A nanobody against a DUF402 protein

The target is a DUF402 domain-containing protein from Chloroflexota, possibly just one domain of it. The site combines strands bearing aromatic and aliphatic side chains with neighbouring loops and an acidic tail.

Target sequence: MITVVKQNPLGEAKVQYQGEIVERTSHKVIIQAYWSRTTKNLGYTSFEPGDRFIEYYYSNRWFNIFDIASTDGERKGWYCNIAEPAVIFDNRIEQVDLLLDVWVTPKGETLILDEDE

Starting nanobody: QVQLQESGGGLVQAGGSLRLSCAASERTIGKYAIGWFRQAPGREREFLAQISRSGRRAYYAESVKDRTTISRDNAKNTVYLEMNNLNADDTGIYFCAARDPGWSPIWSDWAYWGQGTQVTVSS

Backbone model:
């Protein structure tokens, strides 16, 4: 088990959850987690309790990637967060989100989120 | 803390249209992505539509996308929801909400909510 701590650019750390480590190398950790909150509707997709998240974190890349599927295995899409490189500890990952995200549908369509800053 | 206020509710005839407005305290609507929701008696709150801060991107619930438009005029401190071809199932309290701008959408909550405005569709 590994704890993920998400921070915003102001240093606030209100988002925290646990996942299972799938793979760890010197600069990358892949974890498996599940959506444990109530249903979250983003308009272009929704996350339901139990949706499976395969999350890719890099200590040398300015993004992360979530591969998201429903409980029955059907892929919902990919969520890419622009973020500072992850700080990876033995049992914790910390990462500052930079508030620019991309959604990719199963058909390969891309949506840039909140680009209108 | 931003305060949101809905207006434009009331009694509407079946087949008619509604146009709701959402305004923010201190004329700050432009700082927020805004969503519209509704709640019918005895039901959970239902997402209808959301719009990005600039208004360049809008997303709609599938059940209403064919007859719903969300738009914004930040200079007038207002986000609008228009819905056409109303029926009795559209009766409920309509809320606007603002997302916390300090977090990405996947992590942000609808943090600030208006008090709601009643829409009643008569036959």
């Amino acid at each position: 088990m590994i704890t993920v701590v998400k921070q915003n650019p102001l240093g606030e750390a209100k988002v925290q959850y646990q996942g299972e480590i799938v793979e760890r190398t010197s600069h990358k950790v892949i974890i498996q987690a599940y959506w444990s909150r109530t249903t979250k509707n983003l308009g272009y997709t929704s996350f339901e309790p139990g949706d499976r998240f395969i999350e890719y974190y890099y200590s040398n890349r300015w993004f992360n990637i979530f591969d998201i599927a429903s409980t029955d295995g059907e892929r919902k899409g990919w969520y890419c967060n622009i973020a500072e490189p992850a700080v990876i500890f033995d049992n914790r990952i910390e990462q500052v989100d930079l508030l620019l995200d991309v959604w990719v549908t199963p058909k390969g369509e891309t949506l840039i989120l909140d680009e209108d800053e | 803390q931003v305060q949101l206020q809905e207006s434009g509710g009331g009694l509407v005839q079946a087949g008619g249209s509604l146009r709701l407005s959402c305004a923010a305290s201190e004329r700050t609507i432009g700082k927020y992505a805004i969503g519209w929701f509704r709640q019918a008696p005895g039901r959970e709150r239902e997402f209808l539509a959301q719009i990005s801060r600039s208004g360049r991107r809008a997303y709609y619930a599938e059940s209403v996308k064919d007859r719903t438009t969300i738009s914004r005029d930040n200079a007038k401190n207002t986000v609008y929801l228009e819905m056409n071809n109303l029926n009795a199932d559209d009766t409920g309290i309509y809320f606007c909400a603002a997302r916390d701008p300090g977090w990405s959408p996947i992590w942000s909550d609808w943090a600030y909510w208006g008090q709601g405005t009643q829409v009643t569709v008569s036959s």

Numbering runs sequentially along each chain, without an antibody scheme. Every structure and outcome here is computed; none comes from a binding measurement.

The starting nanobody approaches mainly through its CDR2 and CDR3 loops. Edits are always to the binder, and each design is built on and compared with the current lead, initially the starting sequence.

The first design combines p.Arg57Asn, p.Tyr59Phe and p.Pro101Val and is predicted to impair binding. In the lead, binder Arg57 hydrogen-bonds to the target's Ile112 backbone, Tyr59 rests against target Gly43, Tyr44 and Leu111, and Pro101 grazes target Leu99. The variant cannot be placed reliably, so contacts offer no explanation.

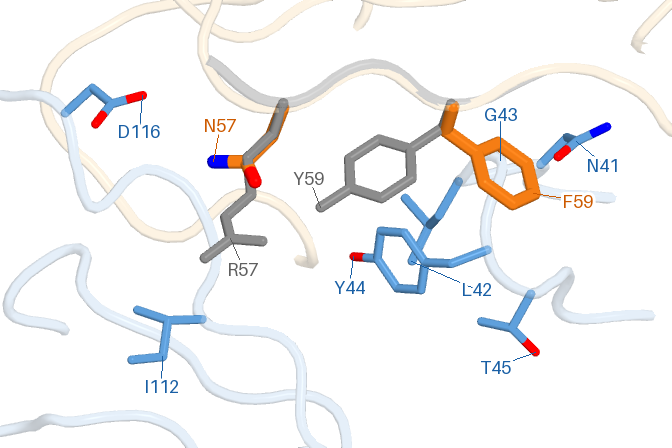
Edits p.Tyr59Phe and p.Arg57Asn laid onto the earlier pose near target Tyr44 and Ile112, with old side chains gray, new ones orange and target residues blue. In every panel, a dashed line is a polar contact in that particular model; the text follows the consensus of the predictions, so the two can differ.

Pairing p.Ser54Thr with p.Pro105Leu is predicted to diminish binding. Binder Ser54 only brushes the tail, while the Pro105 backbone bonds to target Lys40. No dependable pose emerges. Losing proline's ring may loosen CDR3, but the two edits are not separated.

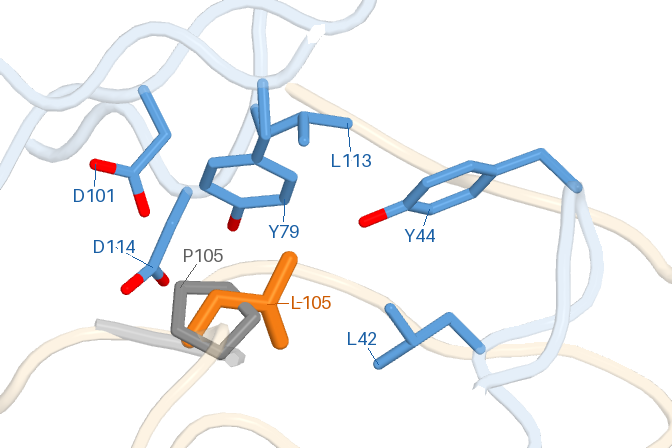
Edit p.Pro105Leu near target Leu42, Tyr44 and Leu113.

Together, p.Arg57Leu, p.Ser104Asn and p.Trp107Phe are predicted to destabilize the complex severely. Binder Ser104 originally hydrogen-bonds to target Asp97 and Asp101, and Trp107 lies against target Lys6, Val15, Tyr17 and Phe66. Polar and hydrophobic contacts are both at stake, and the new arrangement is uncertain.

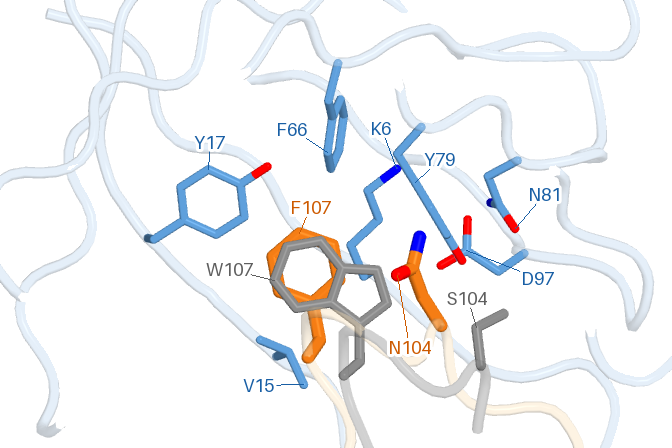
Edits p.Trp107Phe and p.Ser104Asn near target Tyr17, Phe66 and Asp97.

On its own, p.Arg53Tyr is predicted to be very harmful. Binder Arg53 forms a salt bridge with target Glu117, which neutral tyrosine cannot reproduce. The variant has no trustworthy pose, but the acidic tail plausibly needs a positive partner here.

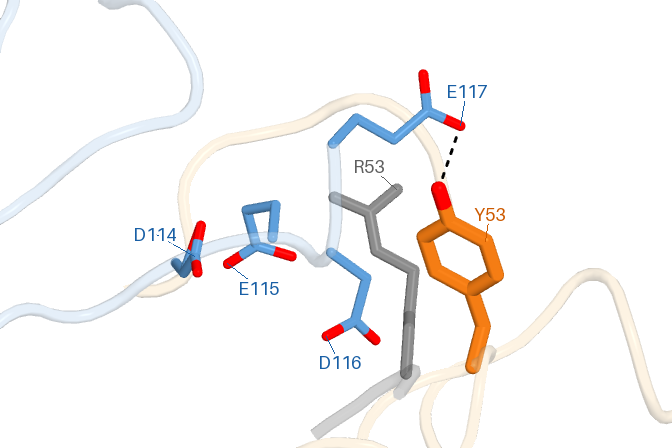
Edit p.Arg53Tyr beside target Asp114 through Glu117.

The single edit p.Asp109Pro is predicted to impair binding greatly. It removes the carboxylate that pairs with target Lys40, and no reliable pose remains. Proline also restricts the backbone and lacks an amide hydrogen, so loop distortion could matter as much as charge.

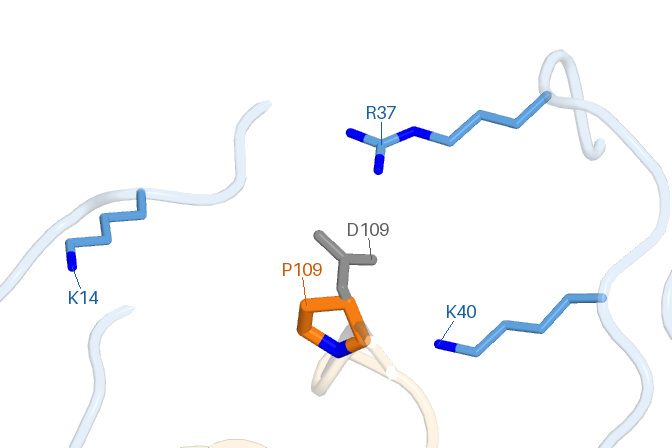
Edit p.Asp109Pro near target Lys14, Arg37 and Lys40.

A design with p.Ser104Asn and p.Trp107Phe is predicted to diminish binding sharply. These CDR3 edits therefore do damage even with binder Arg57 intact. The pose is again unresolved; perhaps the longer amide fits poorly between the target's aspartates, or the smaller ring covers its hydrophobic patch less well.

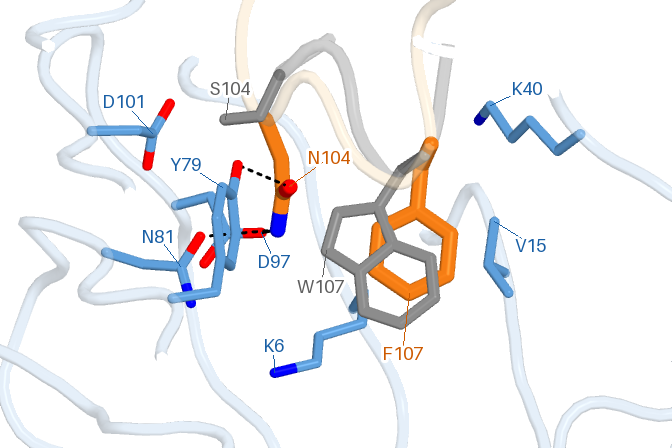
Edits p.Trp107Phe and p.Ser104Asn near target Val15, Asp97 and Asp101.

Combining p.Tyr59Phe, p.Gly102Arg and p.Ser108Ala is predicted to improve binding, and this becomes the current lead. Binder Arg102 keeps the backbone bond to target Asn8, adding packing on Leu10 and a salt bridge to Glu12. Binder Phe59 still covers target Gly43 and Tyr44, and Ala108 retains the backbone bond to target Lys40, although binder Asp109 loses its bridge. The new charge pair is a plausible contributor, but is not isolated.

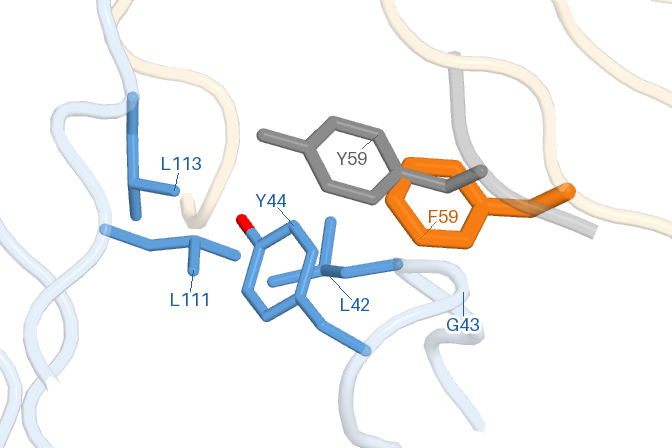
Edit p.Tyr59Phe near target Gly43, Tyr44 and Leu111.

The set p.Arg56Tyr, p.Phe59Leu and p.Ser104Ala is predicted to be harmful. Binder Tyr56 finds no steady partner, and Leu59 shifts from target Tyr44 toward Asn41. Lacking a hydroxyl, binder Ala104 trades hydrogen bonds to target Asp97 and Asp101 for packing on Leu99. Either the lost ring or the lost hydroxyl could be responsible.

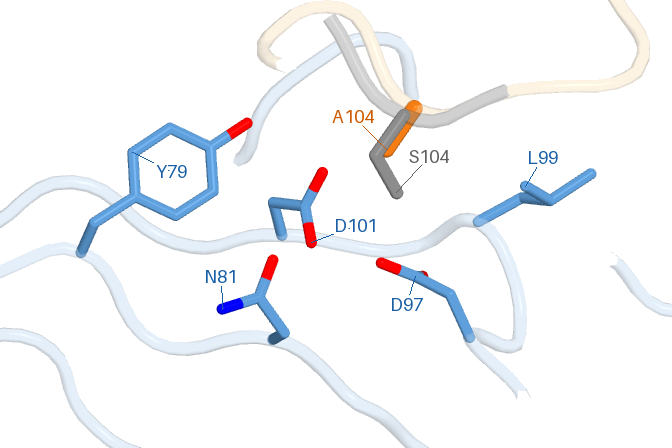
Edit p.Ser104Ala near target Asp97, Leu99 and Asp101.

Made alone, p.Pro101Val is predicted to be harmless but brings no gain, and is not kept. Either residue merely grazes target Leu99, with some packing rearranged elsewhere.

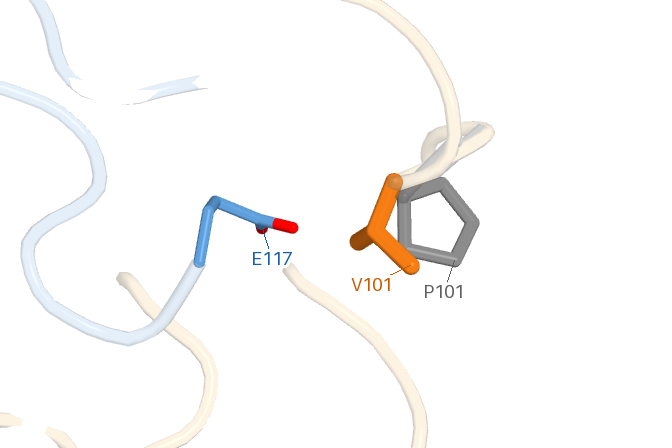
Edit p.Pro101Val with target Glu117.

With p.Arg53Gly, p.Arg56Gly and p.Arg99Lys, the design is predicted to destabilize the complex. Binder Arg53, which in this lead engages both the backbone and carboxylate of target Asp114, gives way to a glycine that only brushes Asp116. Binder Gly56 and Lys99 make no lasting contact, and Ser104 loses its aspartate bonds. Removing positive charge beside the acidic tail probably contributes.

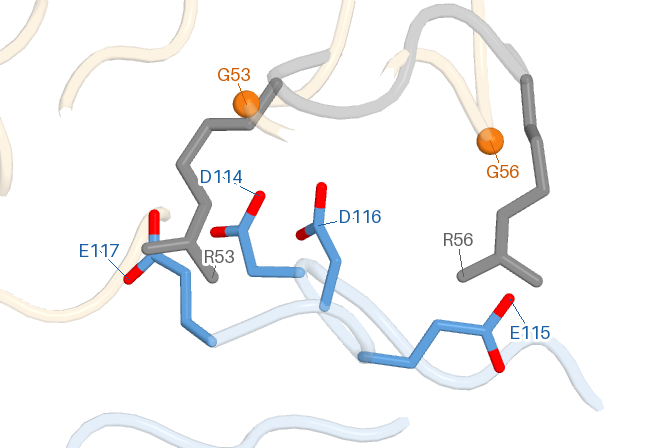
Edits p.Arg53Gly and p.Arg56Gly beside target Asp114 through Glu117.

The edit p.Ser52Ile is predicted to boost binding and is carried forward. Serine's hydrogen bond to target Asp116 is replaced by isoleucine packing against target Glu115. Even an acidic stretch offers carbon surface, and burying it may be worth more than a hydrogen bond that competes with water.

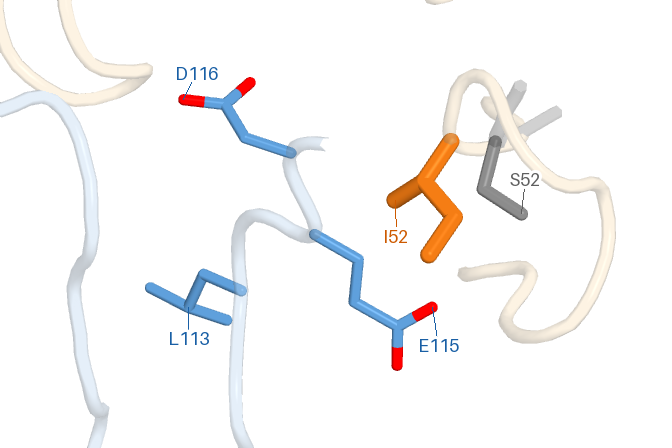
Edit p.Ser52Ile near target Leu113, Glu115 and Asp116.

Introducing p.Phe59Arg with p.Pro105Leu is predicted to impair binding severely. Binder Leu105 packs on target Leu42 and Leu113 and adds a backbone bond to Asp101. However, binder Arg59 keeps target Tyr44 but not Gly43, while binder Phe47 and Gln50 both release target Leu42. The new contacts apparently cannot make up for unseating this target loop.

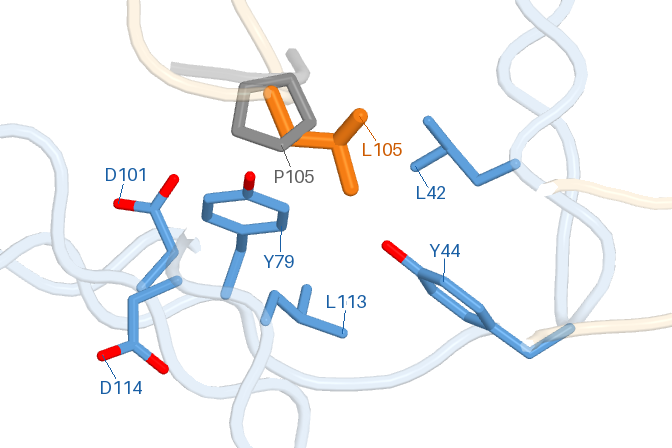
Edit p.Pro105Leu near target Leu42, Asp101 and Leu113.

The pair p.Ile52Val and p.Arg102Tyr is predicted to leave binding about unchanged, so the lead stands. Binder Val52 loses the packing on target Glu115, and Tyr102 keeps target Asn8 and Leu10 but not the Glu12 bridge. New polar contacts, including binder Arg99 with target Asp114, may compensate, as may removing a positive charge near target Lys14.

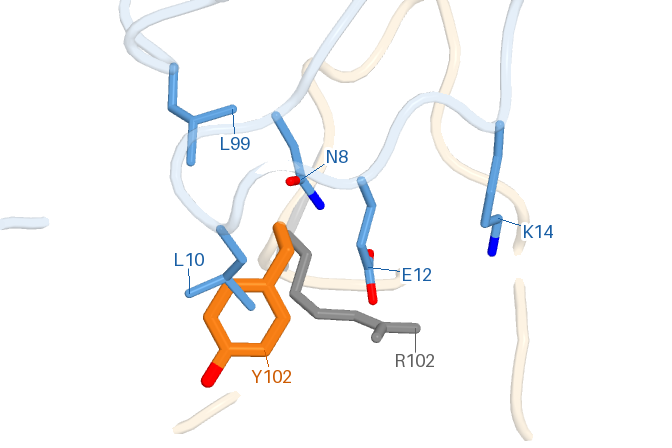
Edit p.Arg102Tyr near target Leu10, Glu12 and Lys14.

Applying p.Arg102Gly and p.Trp107Phe is predicted to diminish binding. Binder Gly102 gives up the hold on target Asn8, Leu10 and Glu12, and Phe107 no longer reaches target Tyr17. Both side chains shrink, and either loss could explain the result.

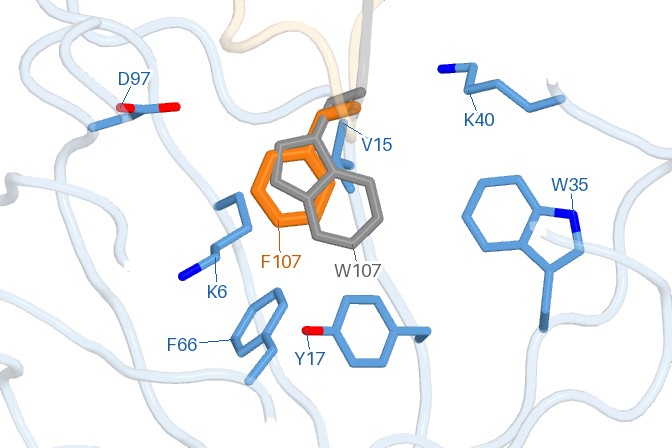
Edit p.Trp107Phe near target Val15, Tyr17 and Phe66.

By itself, p.Arg57Asn is predicted to stabilize the complex, and it joins the lead. Asparagine preserves the bond to the target's Ile112 backbone. Nearby, binder Ile52 gains packing on target Leu113, Arg53 bridges to target Asp114, and Ser54 pairs backbone to backbone with target Glu115, though CDR3 sheds some packing. The shorter side chain may let CDR2 settle along the tail. This edit was also in the first design, a reminder that a group's outcome need not apply to each member.

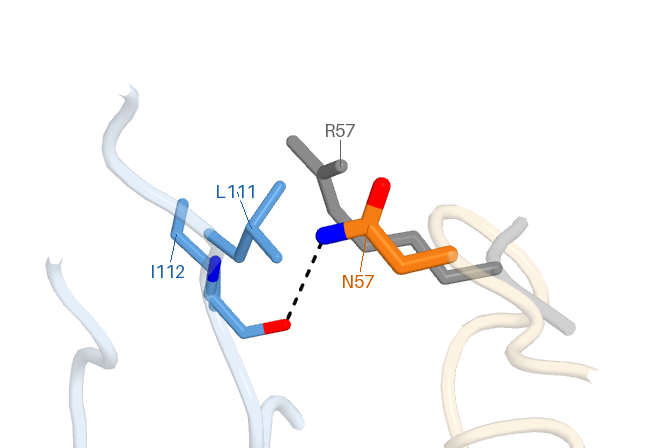
Edit p.Arg57Asn beside target Leu111 and Ile112.

The reversions p.Ile52Ser, p.Phe59Tyr and p.Arg102Gly are together predicted to be very harmful. Binder positions 52 and 59 both lose target Leu113, position 102 loses the bridge to target Glu12, and the newly gained bonds of binder Arg53 and Ser54 disappear. This supports the earlier edits collectively, without ranking them.

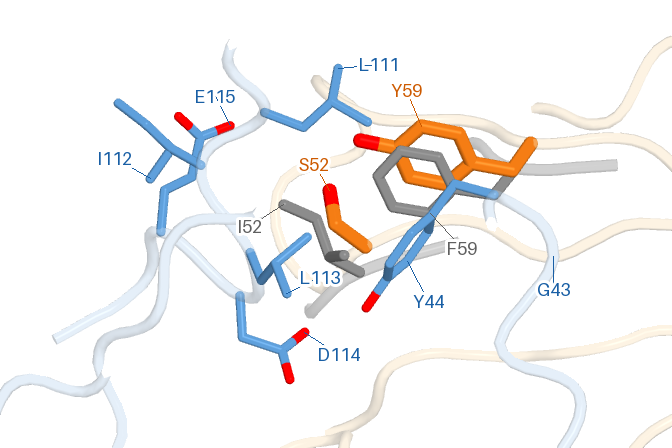
Edits p.Phe59Tyr and p.Ile52Ser near target Tyr44, Leu113 and Glu115.

On the current lead, p.Pro101Val is predicted to impair binding. Its own slight contact with target Leu99 is unchanged, yet binder Ile52, Arg53 and Ser54 lose contacts with target Leu113, Asp114 and Glu115. The effect seems indirect, and local contacts do not explain it.

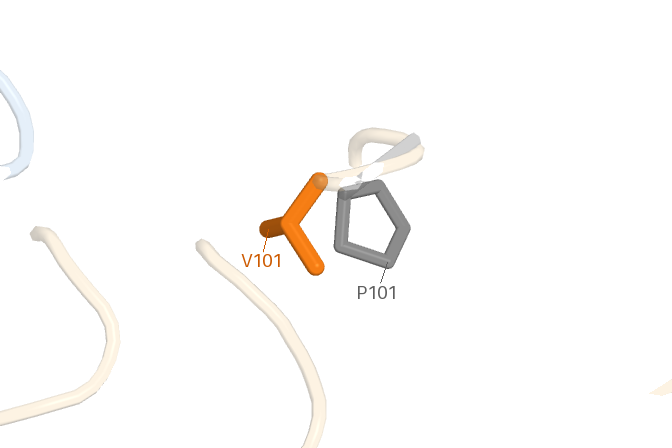
Edit p.Pro101Val, with no target residue close enough to draw.

Coupling p.Ala33Pro with p.Pro101Val is predicted to be helpful, and both are kept. Binder Pro33, in CDR1, and Val101 now lightly touch target Asp114, while binder Arg99 gains a salt bridge to it. Target Tyr79 switches its hydrogen bond from the binder's Ile106 backbone to Ser104. Since valine alone fares worse on the same lead, Pro33 makes the difference in this pairing, perhaps by positioning neighbouring loops; it is not tested alone.

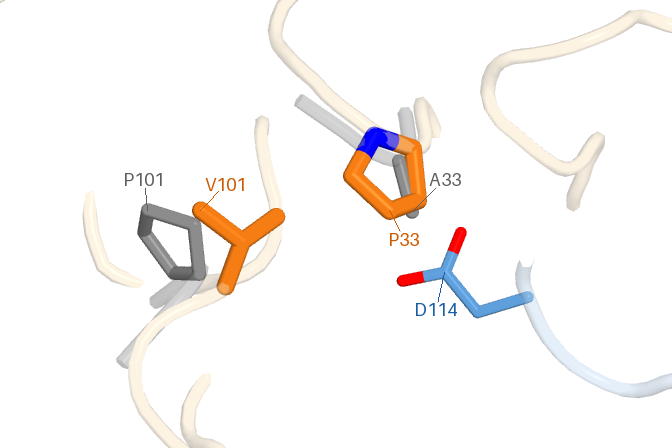
Edits p.Pro101Val and p.Ala33Pro near target Asp114.

A design carrying p.Val101Pro, p.Arg102Gly and p.Ser104Pro is predicted to destabilize the complex. Binder Pro104 rests on target Asp97 but cannot replace serine's hydrogen bonds to Tyr79, Asp97 and Asp101. The salt bridges from binder Arg102 and Arg99 also go, leaving several possible causes.

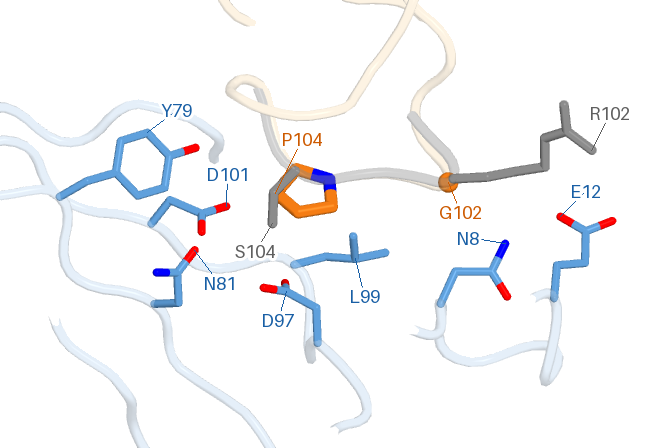
Edits p.Ser104Pro and p.Arg102Gly near target Glu12, Tyr79, Asp97 and Asp101.

The best design overall carries p.Ala33Pro, p.Ser52Ile, p.Arg57Asn, p.Tyr59Phe, p.Pro101Val, p.Gly102Arg and p.Ser108Ala. Together these are predicted to improve binding greatly over the start, with a confidently modelled interface.

Final nanobody: QVQLQESGGGLVQAGGSLRLSCAASERTIGKYPIGWFRQAPGREREFLAQIIRSGRNAFYAESVKDRTTISRDNAKNTVYLEMNNLNADDTGIYFCAARDVRWSPIWADWAYWGQGTQVTVSS

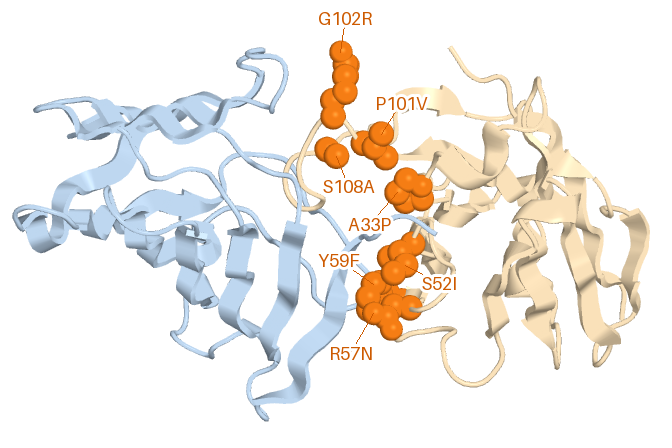
The final complex, with the target pale blue, the binder pale orange and side chains that differ from the start as orange spheres.

The predictions favor a binder that holds the target's acidic tail and hydrophobic strands at once. Along target Ile112 to Glu117, that means a short hydrogen-bonding side chain at binder position 57, a branched hydrophobe at 52 and a positive charge at 53, supported by binder Arg56 and Arg99. Binder Phe59, with Phe47 and Gln50, covers the target loop from Asn41 to Tyr44.

In CDR3, they favor a large side chain at 102, arginine or possibly tyrosine, and a small hydroxyl at 104 facing target Asp97 and Asp101. Binder Ile106 and Trp107 supply bulk around target Phe66, while the loop's backbone holds target Lys40. Binder Val101 is favored only alongside Pro33.

The clearest binder changes to avoid are tyrosine at 53 and proline at 109. Glycine at 102, leucine at 105, phenylalanine at 107, nonaromatic residues at 59 and replacements for Ser104 also look unfavorable, though those predictions all come from combined edits.